Client: My target is a predicted Fe-Mo cluster-binding protein of the NifX family, from Fibrobacter: MAKYRVAVATNDGENVNVHFGHAAAFDVYEVDEESGKFEKVEVRVKPEHCDGTCGDGACGQRDVERSSMFSAAKNLADLDYVLCSQLGPQAVQALTRFNVRAFDIALPIAEAIAKINVYRKKIAERTQRLKGLQDK

The starting binder is this nanobody: DVQLVESGGGLVQAGGSLRLSCAASGFYIFQDLLYWGRQAPGKGREWVSGILSPGGPAYYADSVKGRFTISRDNAKNTLYLQMNNLKPEDTALYYCARFDLFGDDSLYWGQGTQVTVSS

How does it sit?

Consultant: Nothing here has been made or assayed, so structures and binding effects alike are predictions. In CDR3, Phe102 lies against target Phe103, Ile105, Lys115, Ile116 and Tyr119, with binder Leu101 alongside. CDR2 and framework Trp47 follow the helical stretch from target Ile123 to Gln134, while CDR1 reaches target Val92 and Arg101.

Client: What happens with Gln31 to Met, Leu52 to Lys and Leu101 to Asp?

Consultant: Predicted binding is sharply reduced, and the mutant cannot be placed reliably. Both leucines originally touch target Ile123, and Gln31 hydrogen-bonds to the backbone of target Ala102. Putting charges into greasy contacts is a plausible cause, though no single swap can be blamed.

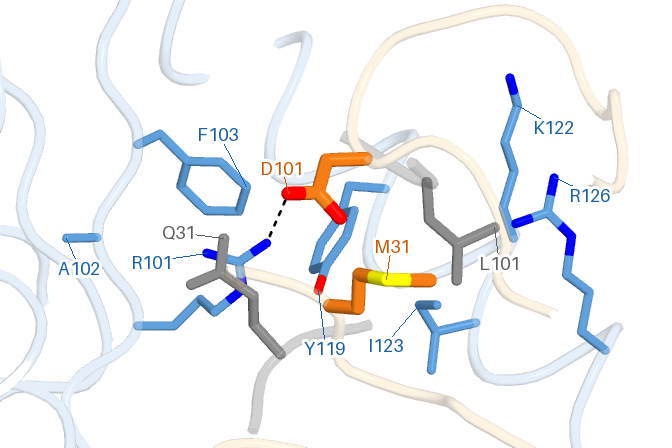
Gln31 to Met and Leu101 to Asp near target Ala102, Tyr119 and Ile123, with old side chains gray, new ones orange and target residues blue. Dashes in these pictures mark polar contacts in a single prediction; the description keeps to bonds found in a majority of the models.

Client: And Gly55 to Glu with Phe99 to Glu?

Consultant: This mutant ranks higher and becomes the working design. Phe99 only rests against target Arg126; Glu99 keeps that contact and forms salt bridges to target Arg126 and Arg129. Charge pairing probably helps, but Glu55 in CDR2 also gains a contact, with target Asn99.

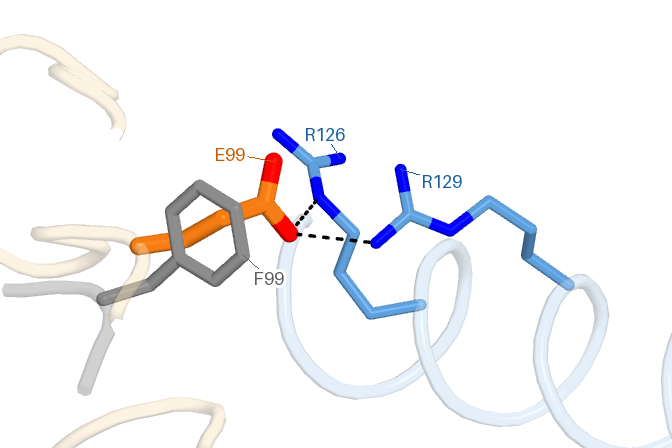
Phe99 to Glu beside target Arg126 and Arg129.

Client: What about Phe30 to Arg, Leu33 to Ile and Glu99 to Asp?

Consultant: They are predicted to impair binding. Arg30 gives up the ring's packing on target Thr96, Val100 and Arg101, Ile33 loses target Leu130, and the shorter Asp99 retains only the bridge to target Arg126. Thinner packing may explain the drop.

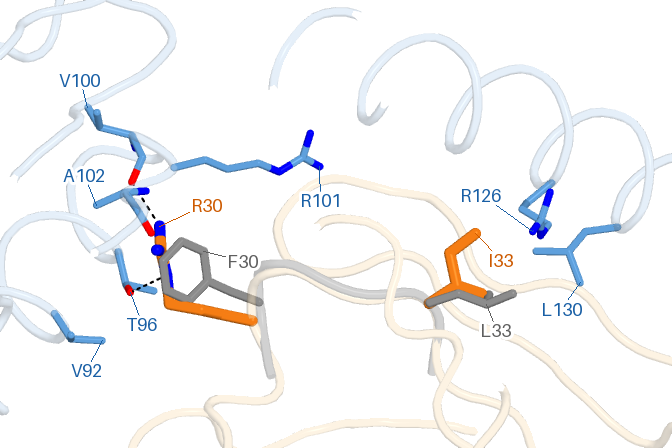
Phe30 to Arg and Leu33 to Ile near target Thr96, Arg101 and Leu130.

Client: Phe30 to Tyr, Ser53 to Asp and Pro54 to Phe?

Consultant: Predicted binding is essentially unchanged, so the working design stays. Tyr30 hydrogen-bonds to the backbone of target Ala102. In CDR2, Asp53 turns a hydrogen bond with target Arg101 into a salt bridge, and Phe54 leans on that arginine. These contacts bring no evident net gain.

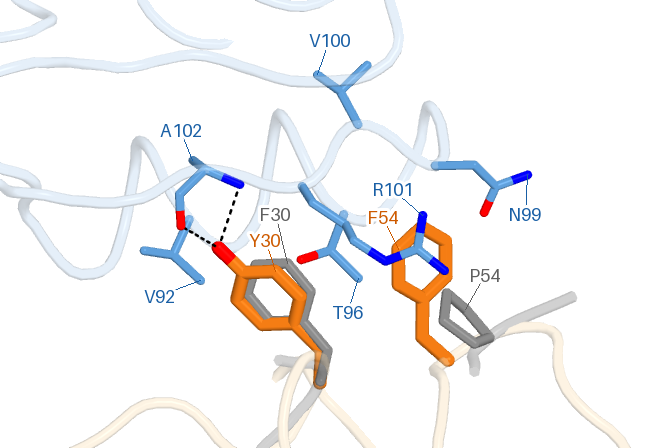
Phe30 to Tyr and Pro54 to Phe near target Asn99, Arg101 and Ala102.

Client: How about Phe30 to Asp, Gln31 to Val and Pro54 to Thr?

Consultant: The set is predicted to be tolerated, but is not kept. Asp30 trades packing for a hydrogen bond to target Thr96. Val31 loses the bond to target Ala102 but meets target Arg101, which Thr54 only grazes. The exchanges may cancel.

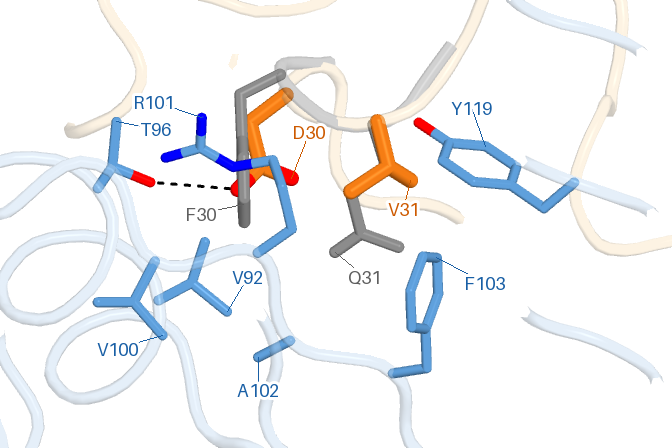
Gln31 to Val and Phe30 to Asp near target Thr96, Arg101 and Phe103.

Client: Tyr28 to Val, Gly50 to Tyr and Glu99 to Asp?

Consultant: That mutant is inferior by the score. Val28 lacks the hydroxyl for bonding to the backbone of target Leu87, and Asp99 again keeps just its bridge to target Arg126. Tyr50 reaches target Leu130, but binder Leu33 and Tyr59 lose it, suggesting that the ring displaces its neighbors.

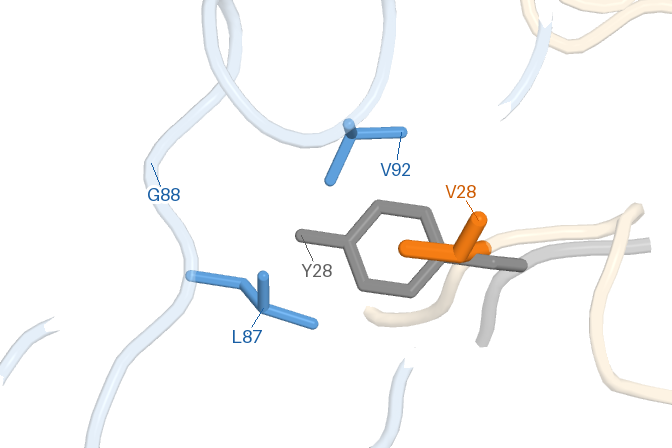
Tyr28 to Val beside target Leu87 and Val92.

Client: What of Gln31 to Val, Tyr59 to Met and Glu99 to Trp?

Consultant: Predicted binding is reduced. Trp99 touches target Arg126 but cannot form salt bridges, and Met59 loses target Gln134. Val31 again drops the bond to target Ala102, but it appears in a tolerated mutant, so suspicion falls more on the other two.

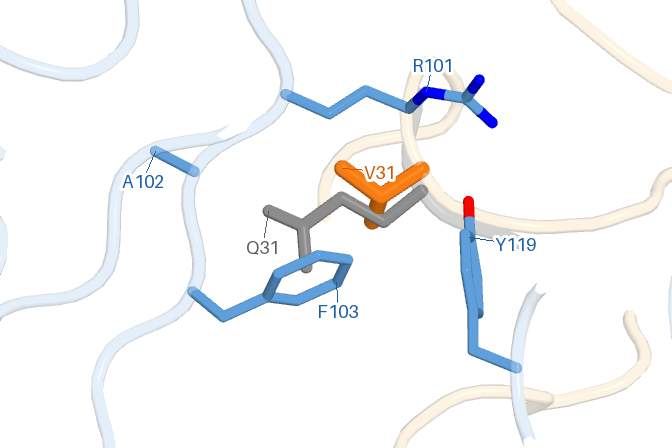
Gln31 to Val near target Ala102, Phe103 and Tyr119.

Client: Phe30 to Tyr, Leu33 to Thr and Pro54 to Phe?

Consultant: These are predicted to improve binding greatly, and all three enter the working design. Where proline hardly reaches the target, Phe54 nestles against target Arg101, Ala102, Phe103 and Tyr119. Tyr30 covers target Val92 and Thr96 and hydrogen-bonds to the backbone of target Val100. Thr33 gives up target Arg126 and Leu130, while binder Tyr35 and Leu52 take up that leucine.

The same two rings bring no gain alongside Leu33 and Asp53, so the smaller Thr33, or retaining Ser53, may let them seat differently.

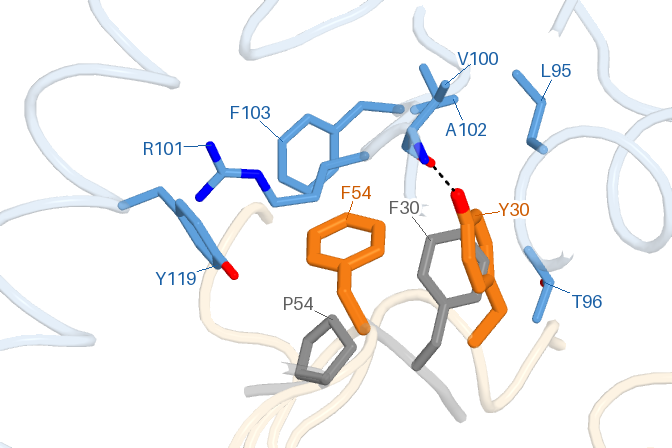
Phe30 to Tyr and Pro54 to Phe near target Val100, Phe103 and Tyr119.

Client: And Tyr28 to Thr with Ser53 to Asp?

Consultant: It ranks about level, and neither swap is adopted. Thr28 lets go of target Val92, while Asp53 preserves serine's hydrogen bond to target Tyr119 and adds packing there, perhaps compensating.

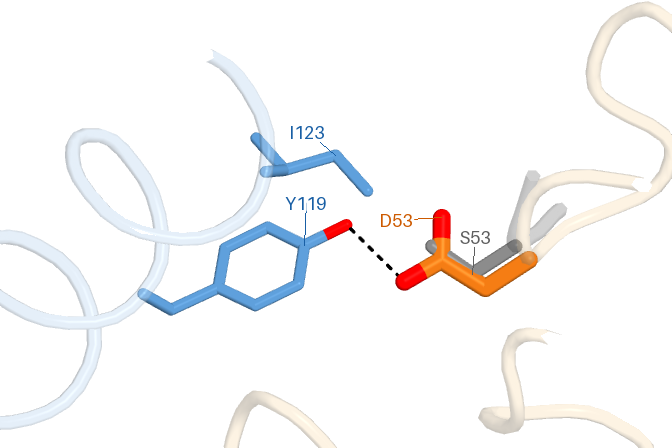
Ser53 to Asp beside target Tyr119 and Ile123.

Client: Tyr30 to Asn with Tyr59 to Glu?

Consultant: The pair is predicted to be severely damaging. Asn30 holds only target Thr96. Tyr59 spans target Leu130, Lys131 and Gln134, whereas Glu59 merely brushes that helix. Losing two broad aromatic surfaces is the likely cost, despite the nearby lysine's positive charge.

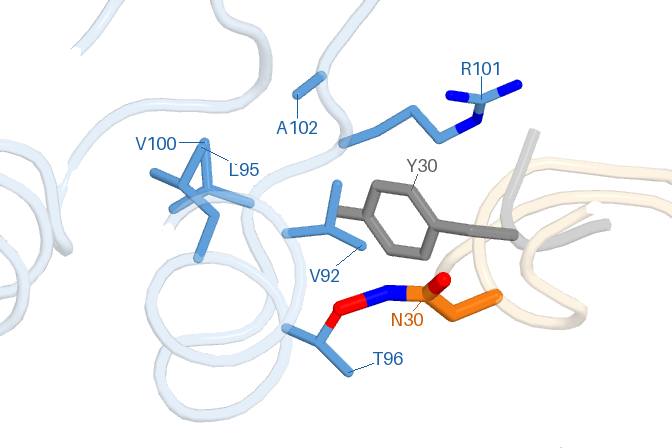
Tyr30 to Asn near target Val92, Thr96 and Val100.

Client: What about Tyr28 to Thr, Asp32 to Thr and Ser53 to Asp?

Consultant: This one ranks lower. Thr28 and Asp53 behave as before, and position 32 has no lasting target contact with either side chain. Yet binder Leu101 loses its packing on target Lys122, Ile123 and Arg126. Since the other two swaps are neutral together, Thr32 may disturb the loops indirectly in this combination.

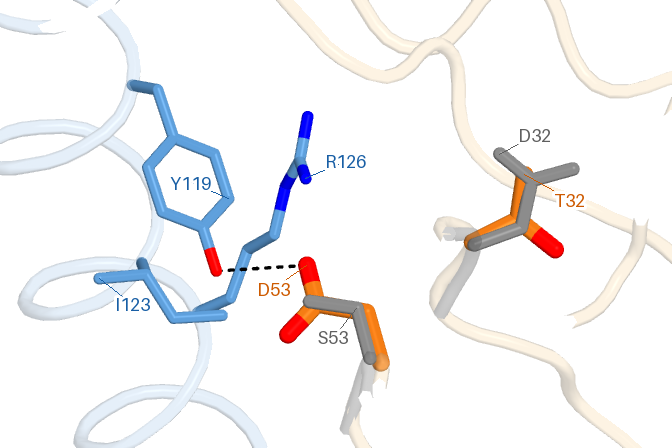
Ser53 to Asp and Asp32 to Thr, with target Tyr119, Ile123 and Arg126.

Client: Asp32 to Thr, Ala58 to Thr and Leu107 to Ile?

Consultant: Predicted binding is improved, making this the working design. Positions 32 in CDR1 and 107 in CDR3 make no stable target contact, and position 58 in CDR2 skims target Gln134 before and after. The contacts do not explain the gain, and Thr32 now appears in both a better and a worse mutant.

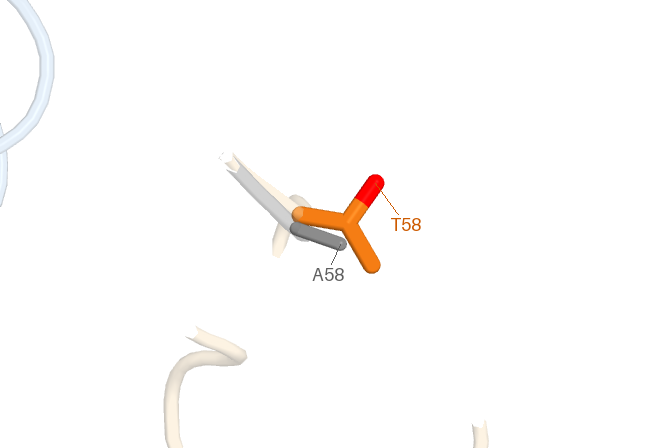
Ala58 to Thr, with no target residue close enough to draw.

Client: Tyr30 to Phe, Phe54 to Tyr and Tyr59 to Glu?

Consultant: The mutant is far inferior by the score. Without the hydroxyl, Phe30 loses the bond to target Val100. Tyr54 bonds to the backbone of target Ala102 but leaves target Tyr119, and Glu59 keeps only target Leu130. Both mutants carrying Glu59 fall steeply, which implicates it, although both also remove Tyr30.

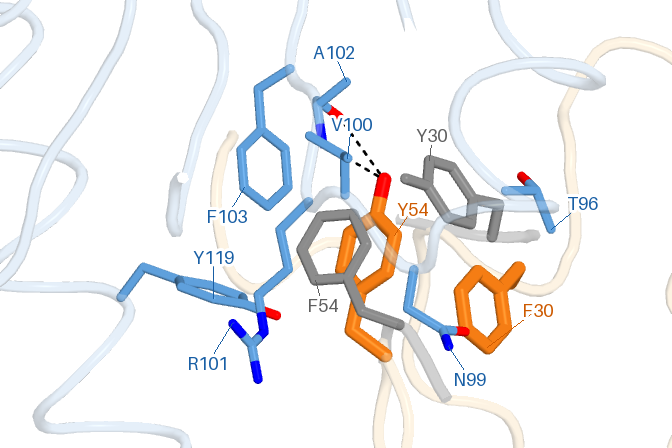
Phe54 to Tyr and Tyr30 to Phe near target Val100, Ala102 and Tyr119.

Client: How do Tyr28 to Thr, Ser53 to Asp and Ser106 to Gly fare?

Consultant: They are predicted to impair binding. In this working design, Tyr28 hydrogen-bonds to the backbone of target Leu87 and rests on target Leu87 and Val92; Thr28 does neither. Asp53 keeps target Tyr119. Position 106 makes no firm contact either way, though glycine might loosen CDR3, where Asp105 loses packing on target Lys122.

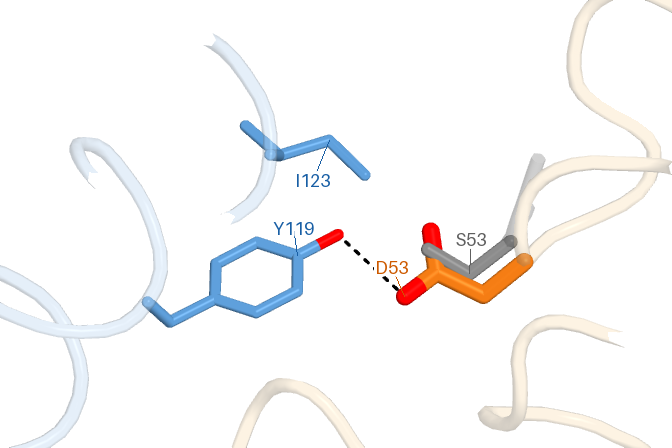
Ser53 to Asp near target Tyr119 and Ile123.

Client: Tyr28 to Thr, Ser53 to Pro and Glu99 to Asp?

Consultant: That combination ranks lower. Thr28 again loses target Leu87. Pro53 touches target Ile123 but gives up the hydrogen bond to target Tyr119, which binder Phe54 also leaves. Asp99 keeps the bridge to target Arg126 without glutamate's packing. Any of these losses could contribute.

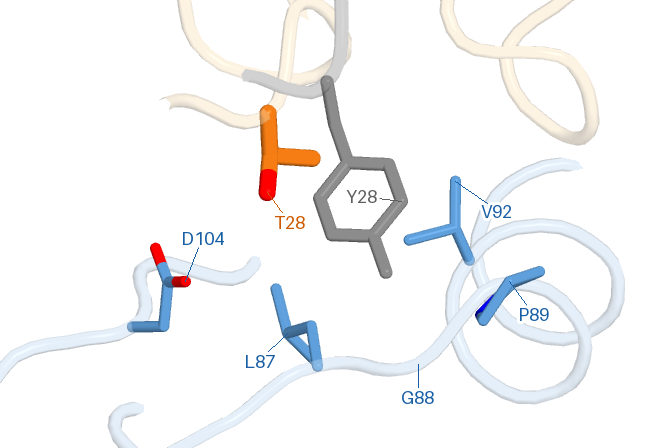
Tyr28 to Thr near target Leu87, Val92 and Asp104.

Client: Which design comes out best?

Consultant: The one carrying Phe30 to Tyr, Asp32 to Thr, Leu33 to Thr, Pro54 to Phe, Gly55 to Glu, Ala58 to Thr, Phe99 to Glu and Leu107 to Ile. It ranks far higher than the start, with a confidently predicted interface: DVQLVESGGGLVQAGGSLRLSCAASGFYIYQTTLYWGRQAPGKGREWVSGILSFEGPTYYADSVKGRFTISRDNAKNTLYLQMNNLKPEDTALYYCAREDLFGDDSIYWGQGTQVTVSS

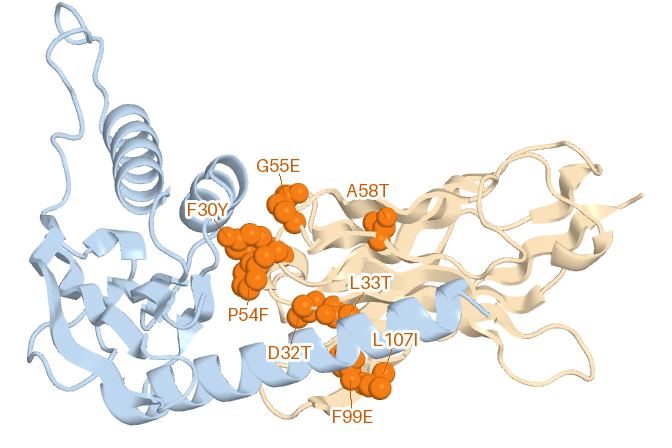
The final complex, with the target pale blue, the binder pale orange and side chains that differ from the start as orange spheres.

Client: So what does this target want from a binder?

Consultant: The predictions favor broad nonpolar contact supported by well-placed polar groups. On one side, that means Tyr30 bonding to the backbone of target Val100, Phe54 and Phe102 against target Phe103 and Tyr119, and a hydrogen-bonding side chain at binder position 53. Along the target's helix, they favor the binder's hydrophobic Leu52 and Leu101, aromatic Tyr59, and Glu99, long enough both to pair with and to lie against target Arg126.

They disfavor charges replacing those leucines, Glu at 59, and Asp or Trp at 99, and Tyr28 is safer kept. Because the swaps come in groups, each preference is an inference that may depend on its neighbors.